The binder covers a surface built from short helices, the loops between them and a little strand, on a bacterial ArdC family protein (possibly a single domain of it). It is a nanobody, numbered sequentially along its chain. All structures and binding outcomes here are computed, and none has been tested by experiment.

Target sequence: NYSFRNTVLIAMQNPDASLVAGFYAWKNNFERNVMKGQKGIKIIAPSPYKIKQERQKIDPHTQKPVIGKDGKPVTEEKEVSIPAYKVVSVFDVSQTEG

Starting binder: EVQLVESGGGLVQPGGSLRLSCAASGVTFGTYTVGWFRQAPGKGREFVATHLTAGGKSRTNYADSVKGRFTISRDNAGNSVYLQMNSLRAEDTAVYYCLFGRFFIAYYSPANLYWGQGTQVTVSS

Backbone model:
Amino acid sequence: NYSFRNTVLIAMQNPDASLVAGFYAWKNNFERNVMKGQKGIKIIAPSPYKIKQERQKIDPHTQKPVIGKDGKPVTEEKEVSIPAYKVVSVFDVSQTEG
Amino acid sequence: EVQLVESGGGLVQPGGSLRLSCAASGVTFGTYTVGWFRQAPGKGREFVATHLTAGGKSRTNYADSVKGRFTISRDNAGNSVYLQMNSLRAEDTAVYYCLFGRFFIAYYSPANLYWGQGTQVTVSS
Repeated sequence: NYSFRNTVLIAMQNPDASLVAGFYAWKNNFERNVMKGQKGIKIIAPSPYKIKQERQKIDPHTQKPVIGKDGKPVTEEKEVSIPAYKVVSVFDVSQTEG
Repeated sequence: EVQLVESGGGLVQPGGSLRLSCAASGVTFGTYTVGWFRQAPGKGREFVATHLTAGGKSRTNYADSVKGRFTISRDNAGNSVYLQMNSLRAEDTAVYYCLFGRFFIAYYSPANLYWGQGTQVTVSS
């Protein structure tokens, strides 16, 4: 579980943490700023990205590939979302000031 | 839907005490942080206290301005949060808001945070 694993990661890095949010979330949701010099708590966050893939164009009526005048299948570009993750920094309320 | 209702505010003389309560409904039990923020006229929202119980351990954080004077607590059987405020000062005058939120607020999903409507605390002679 992504949420559970991040909870463990936070507790290991700051065992006193009680309310944790990202750098911009503190400003945007709480009107608070992370203090200078504070060490971020590292967690793993989803970071999916999109790529374009060519695939055969399918006629919605026949459910068969669309064939061009040259007798070859017509292709089209489709966006596909690829799962990925990145390490991000988050901060406890004790690391912020308002 | 989640609802938070604060109570216990009022007018009190410096040095006095008040106990704020916050009743929550519509929330599913889990690892939730409870807390208090306050806002004085013309100022931004100020952190007061947070409390989290997870894995049988309690974690609390207090703003430096209230340490030793304020105590946050939670009713183990219910959906209630309390703030005991002792040795009150004029600077404590504010609207106090209770908070229920997930321990970790996802960077891209601020919707895991709930605020009450607020209760006025006025400390004046």

At the start, binder T33, T50, L52, R59 and N61 gather around the target's P15–L19 loop. In CDR3, F103 and I105 form backbone hydrogen bonds with target V20, while binder F37, I105, L113 and W115 surround target F30.

## Trial 1: G55F and Y108R

G55F with Y108R: predicted binding improves over the starting design. In CDR2, G55 has no lasting contact, whereas F55 lies against target F4, T7, V8 and A11. In CDR3, Y108 only grazes target P46, and R108 finds no steady partner. Covering a largely nonpolar helix face is the likelier source of the gain. Both changes carry forward.

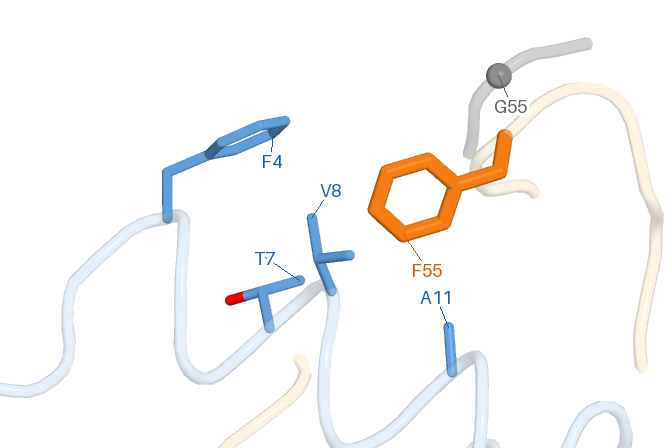
G55F beside target F4, T7, V8 and A11, with the old side chain gray, the new one orange and target residues blue. Each close-up shows one of several predicted models, with close polar atoms joined by dashes; the text counts only contacts that most of the models share.

## Trial 2: T50I and K57V

The T50I, K57V form is predicted to grip the target far less tightly than the current lead, and it has no reliable pose. In CDR2, T50 hydrogen-bonds to target S18 and rests on L19, while K57 only brushes target P15 and D16. Isoleucine cannot make that hydrogen bond, which may explain the loss.

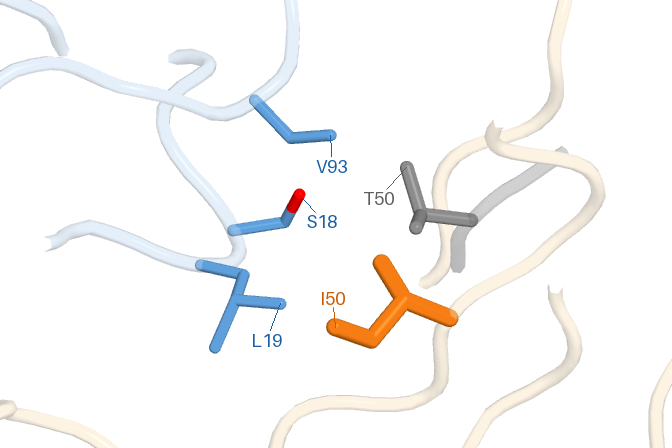
T50I with target S18, L19 and V93.

## Trial 3: F55I and R102F

The F55I, R102F variant forms a weaker predicted complex than the current lead. I55 keeps none of the helix contacts of F55, perhaps because it lacks the ring's reach and flat face. Position 102, in CDR3, skims target L19 with either side chain. Binder L99 gains contact with target F30, but N61 and I105 lose their packing on target V93 and L19, respectively.

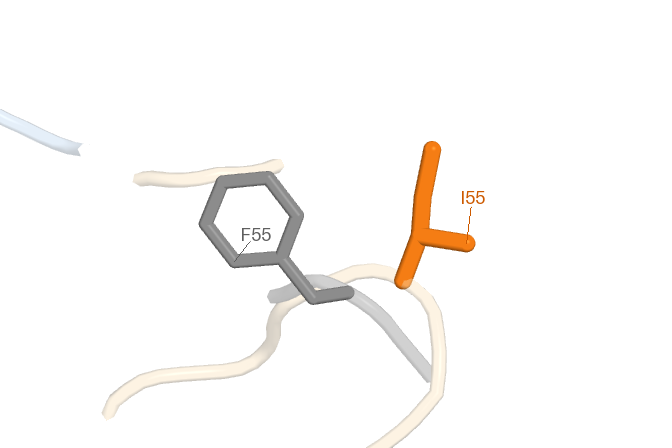
F55I, with the old binder laid onto the new pose and no target residue close enough to draw.

## Trial 4: F55Q and K57V

For predicted binding, F55Q with K57V is detrimental. Polar Q55 gives up the packing on target F4, T7, V8 and A11, while V57 loses only glancing contacts with target P15 and D16. The uncovered helix is probably the larger cost.

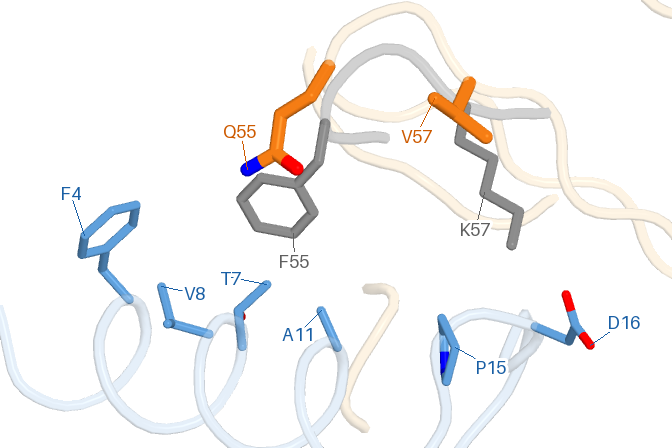
F55Q and K57V with target F4, T7, V8, A11, P15 and D16.

## Trial 5: G101A and F104L

As for G101A with F104L, the binder ends up binding better in the model. In CDR3, A101 adds a light touch on target L19. L104 sits in the same hydrophobic patch as F104 (target I10, V20, I43 and V90), though it no longer reaches Y2. Alanine may stiffen the loop, but the contacts alone do not explain the gain. Both changes join the current lead.

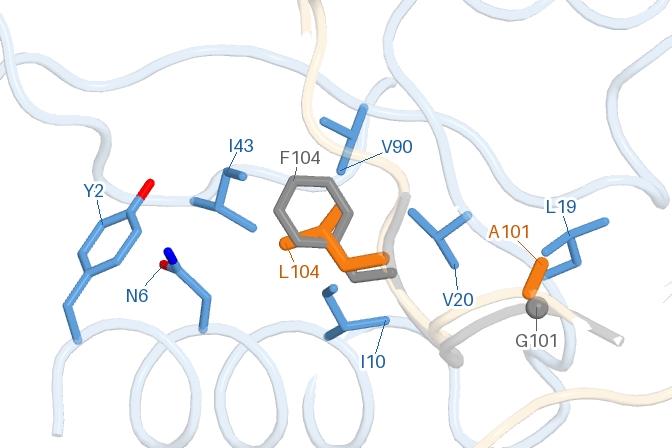
F104L and G101A with target Y2, N6, I10, L19, V20, I43 and V90.

## Trial 6: V34M

With V34M, predicted affinity rises. This CDR1 position has no steady target contact before or after, so the effect is presumably indirect, perhaps through packing beneath the loops. Binder L104 now reaches target N6, while T33 stops packing on target S18 and Y107 leaves target Y24. M34 is kept.

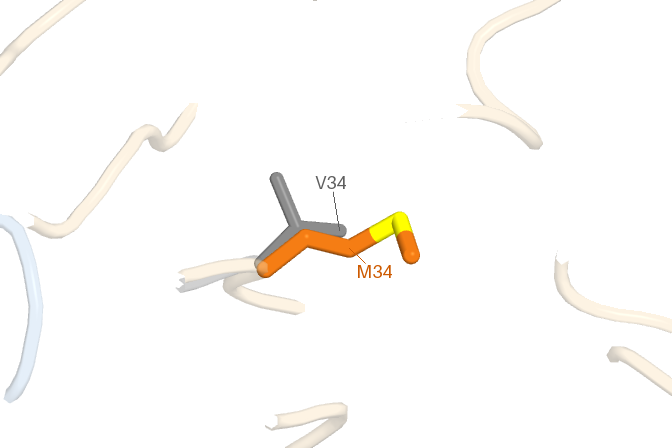
V34M, with no target residue close enough to draw.

## Trial 7: L99Q and Y107L

L99Q with Y107L: predicted binding deteriorates sharply versus the current lead. In CDR3, L99 packs against target F30, whereas Q99 merely grazes L19. L107 keeps the tyrosine's contact with target V88 but loses A45, and binder L104 slips off target N6. Removing a hydrophobic neighbour of F30 is a plausible cause, though the two changes are not separated.

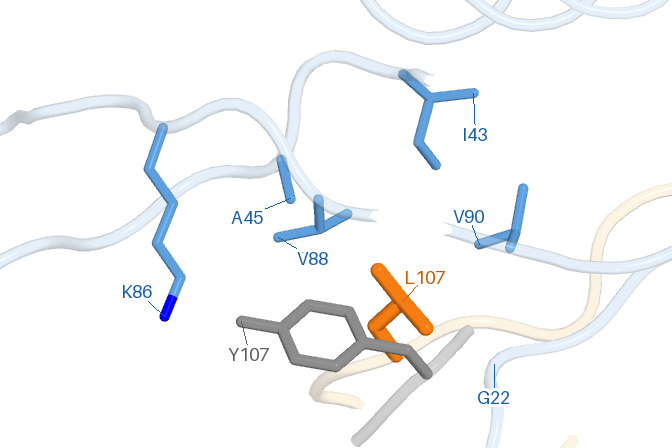
Y107L with target G22, I43, A45, K86, V88 and V90.

## Trial 8: F55S and F103T

The F55S, F103T form has a much looser predicted grip. F55 covers the target helix, and F103 touches target T7, I10, A17, S18 and V20. Neither small polar replacement holds a steady contact, and even the backbone hydrogen bond from position 103 to target V20 disappears. Losing two neighbouring aromatic anchors probably accounts for the size of the drop.

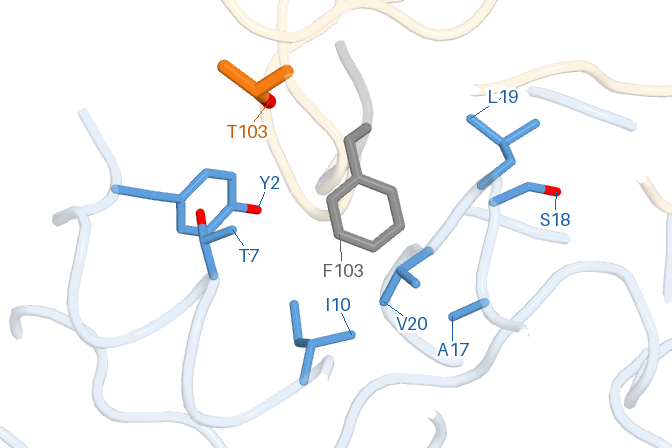
F103T with target Y2, T7, I10 and A17 through V20.

## Trial 9: T33Y and F55Y

The T33Y, F55Y variant is predicted to bind far less tightly than the current lead, and its placement is uncertain. T33, in CDR1, hydrogen-bonds to the target S18 backbone and packs on L19, where tyrosine may be too bulky. Y55 keeps a ring but adds a hydroxyl where F55 meets a mostly nonpolar surface. Either could be responsible.

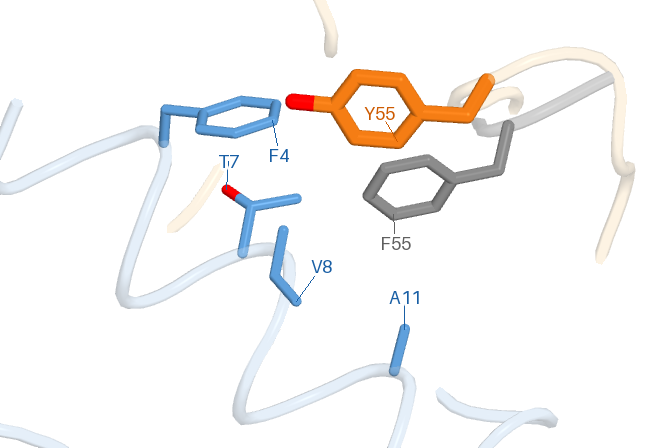
F55Y with target F4, T7, V8 and A11, the variant laid onto the earlier design's pose.

## Trial 10: L104F and L113Q

As far as predicted binding goes, L104F with L113Q is roughly neutral. F104 retains target I10, V20, I43 and V90, losing only N6. In CDR3, Q113 lies against target N29 and F30 as leucine does, so most of the packing survives. The current lead stays unchanged.

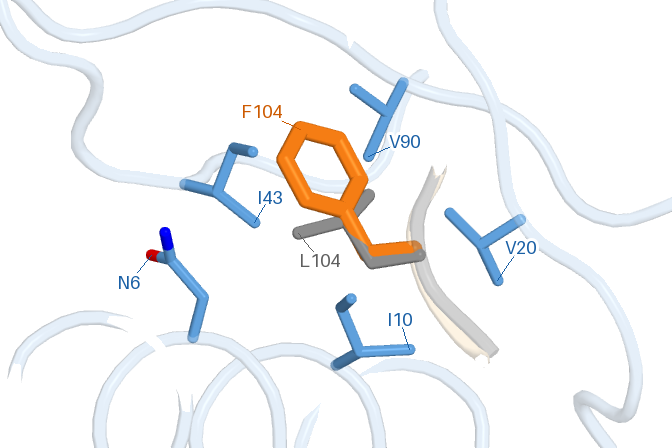
L104F with target N6, I10, V20, I43 and V90.

## Trial 11: L99H and R102N

As for L99H with R102N, predicted binding ends up worse. Like glutamine before it, H99 leaves target F30 and only brushes L19. N102 stays as marginal to L19 as arginine is, so the lost F30 contact is the likelier explanation.

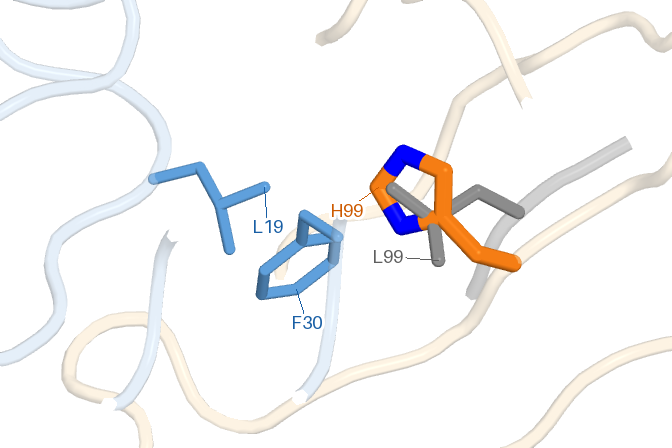
L99H with target L19 and F30.

## Trial 12: Y107D and R108L

With Y107D and R108L, predicted affinity stays about where it was. D107 trades target A45 and V88 for A21, A25 and a hydrogen bond to the G22 backbone, while L108 takes over A45. Binder F103 shifts from target T7 and I10 toward S3. Gains and losses appear to cancel, and neither change is kept.

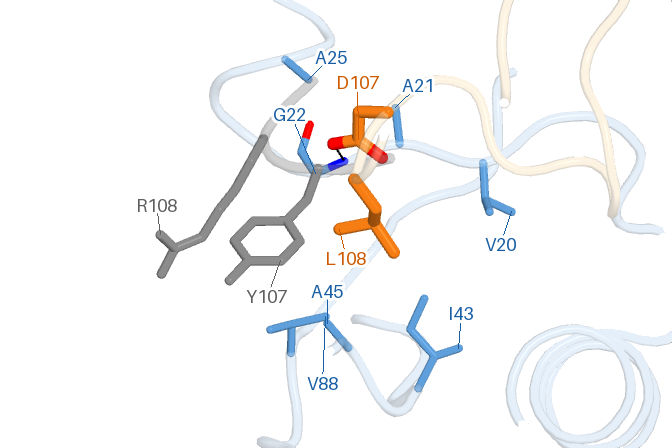
Y107D and R108L with target V20, A21, G22, A25, I43, A45 and V88.

## Trial 13: L104F

L104F: predicted binding holds about steady versus the current lead. Phenylalanine again covers target I10, V20, I43 and V90 and misses N6. The patch seems to accept either hydrophobic side chain, which hints that G101A supplies the gain in trial 5. L104 stays.

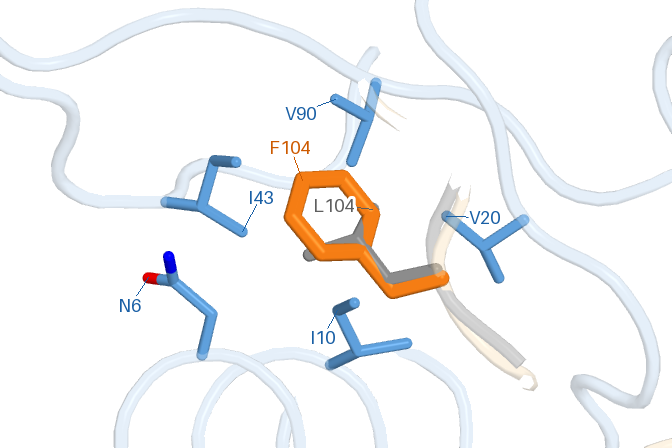
L104F with target N6, I10, V20, I43 and V90.

## Trial 14: L52T

The L52T form is predicted to hold the target far less tightly. This CDR2 position still packs on target S18, but binder N61 loses its hydrogen bond to S18 and its contact with target V93. New contacts from binder T31, F37 and R59 do not make up for it. Leucine's bulk may help seat the binder around the target loop.

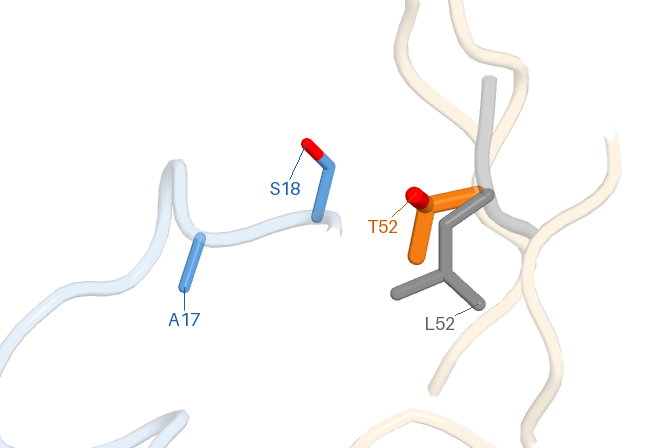
L52T with target A17 and S18.

## Trial 15: T33A and T50N

The complex with the T33A, T50N variant is predicted to be much weaker, and no dependable pose emerges. Both threonines hydrogen-bond to target S18 and pack on L19. Alanine has no hydroxyl, and asparagine, although polar, has a different shape and no methyl group. The site may need threonine's combination of the two groups.

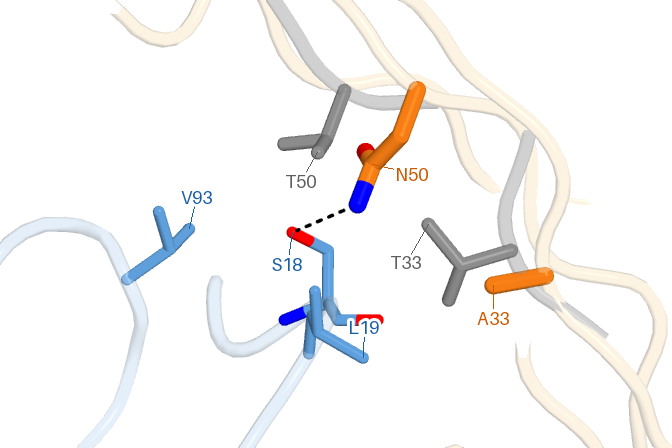
T50N and T33A with target S18, L19 and V93.

## Trial 16: R59D and L99F

For predicted binding, R59D with L99F is strongly detrimental. R59, in CDR2, hydrogen-bonds to the target P15 backbone and lies along D16 and A17. D59 loses that bond and puts a negative charge beside D16, although binder K57 picks up the P15 backbone. F99 moves from target F30 to L19. Charge repulsion and lost packing may both contribute.

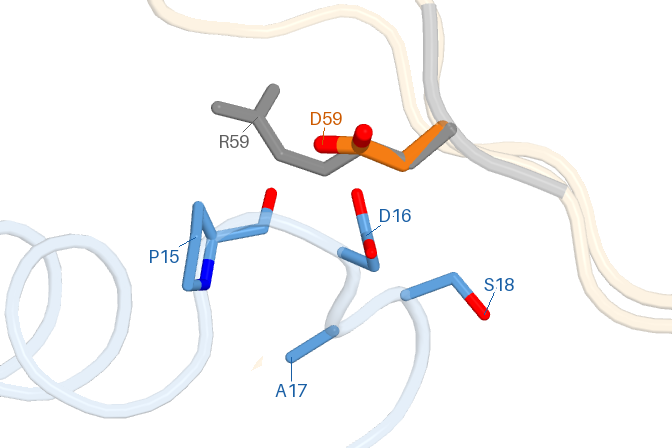
R59D with target P15, D16, A17 and S18.

## Trial 17: A111N and L113Q

As for A111N with L113Q, the binder ends up with better predicted binding. Q113 keeps leucine's packing on target N29 and F30 and adds hydrogen bonds to the side chain and backbone of N29. Position 111, in CDR3, has no steady contact either way. Q113 lacks these bonds in trial 10, so N111 may help position it. Both changes are kept.

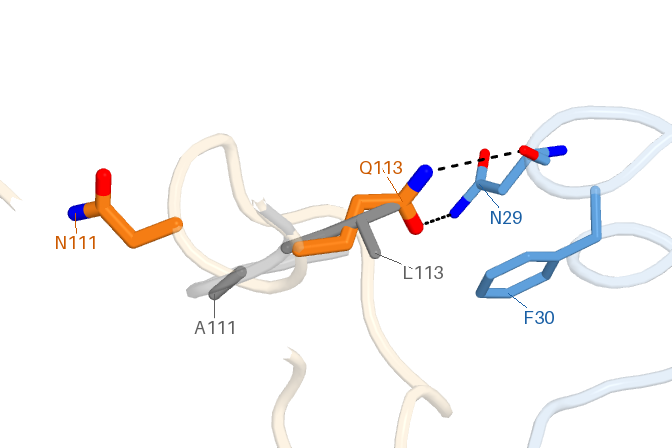
L113Q and A111N with target N29 and F30.

## The resulting design

The best design overall carries V34M, G55F, G101A, F104L, Y108R, A111N and L113Q. It is predicted to bind far better than the start, with a confidently modelled interface.

Final binder: EVQLVESGGGLVQPGGSLRLSCAASGVTFGTYTMGWFRQAPGKGREFVATHLTAFGKSRTNYADSVKGRFTISRDNAGNSVYLQMNSLRAEDTAVYYCLFARFLIAYRSPNNQYWGQGTQVTVSS

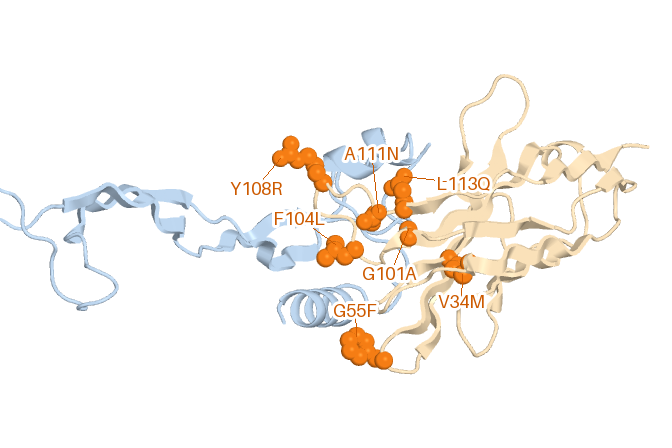
The whole final complex, with the target pale blue, the binder pale orange and side chains that differ from the start as orange spheres.

## What this target wants

Most changes come in pairs, so single-position preferences are largely inferred. Around the target's P15–L19 loop, the predictions favor a close, partly polar fit: threonines at binder 33 and 50, leucine at 52, arginine at 59 and the hydrogen bonds of N61. Every variant that alters 33, 50, 52 or 59 fares much worse.

On the nonpolar surfaces, they favor phenylalanine at binder 55 over the target's F4–A11 helix, phenylalanine at 103, and leucine or phenylalanine at 104, with the backbones of 103 and 105 bonded to target V20. Target F30 is best served by binder L99 alongside F37, I105 and W115. Q113, together with N111, adds hydrogen bonds to target N29. M34 and probably A101 help with little or no direct contact, while 107 and 108 can tolerate joint change.

The predictions argue against an acid beside target D16, small or polar replacements for F55 and F103, a shorter side chain at 52, and anything at 99 that lets go of target F30.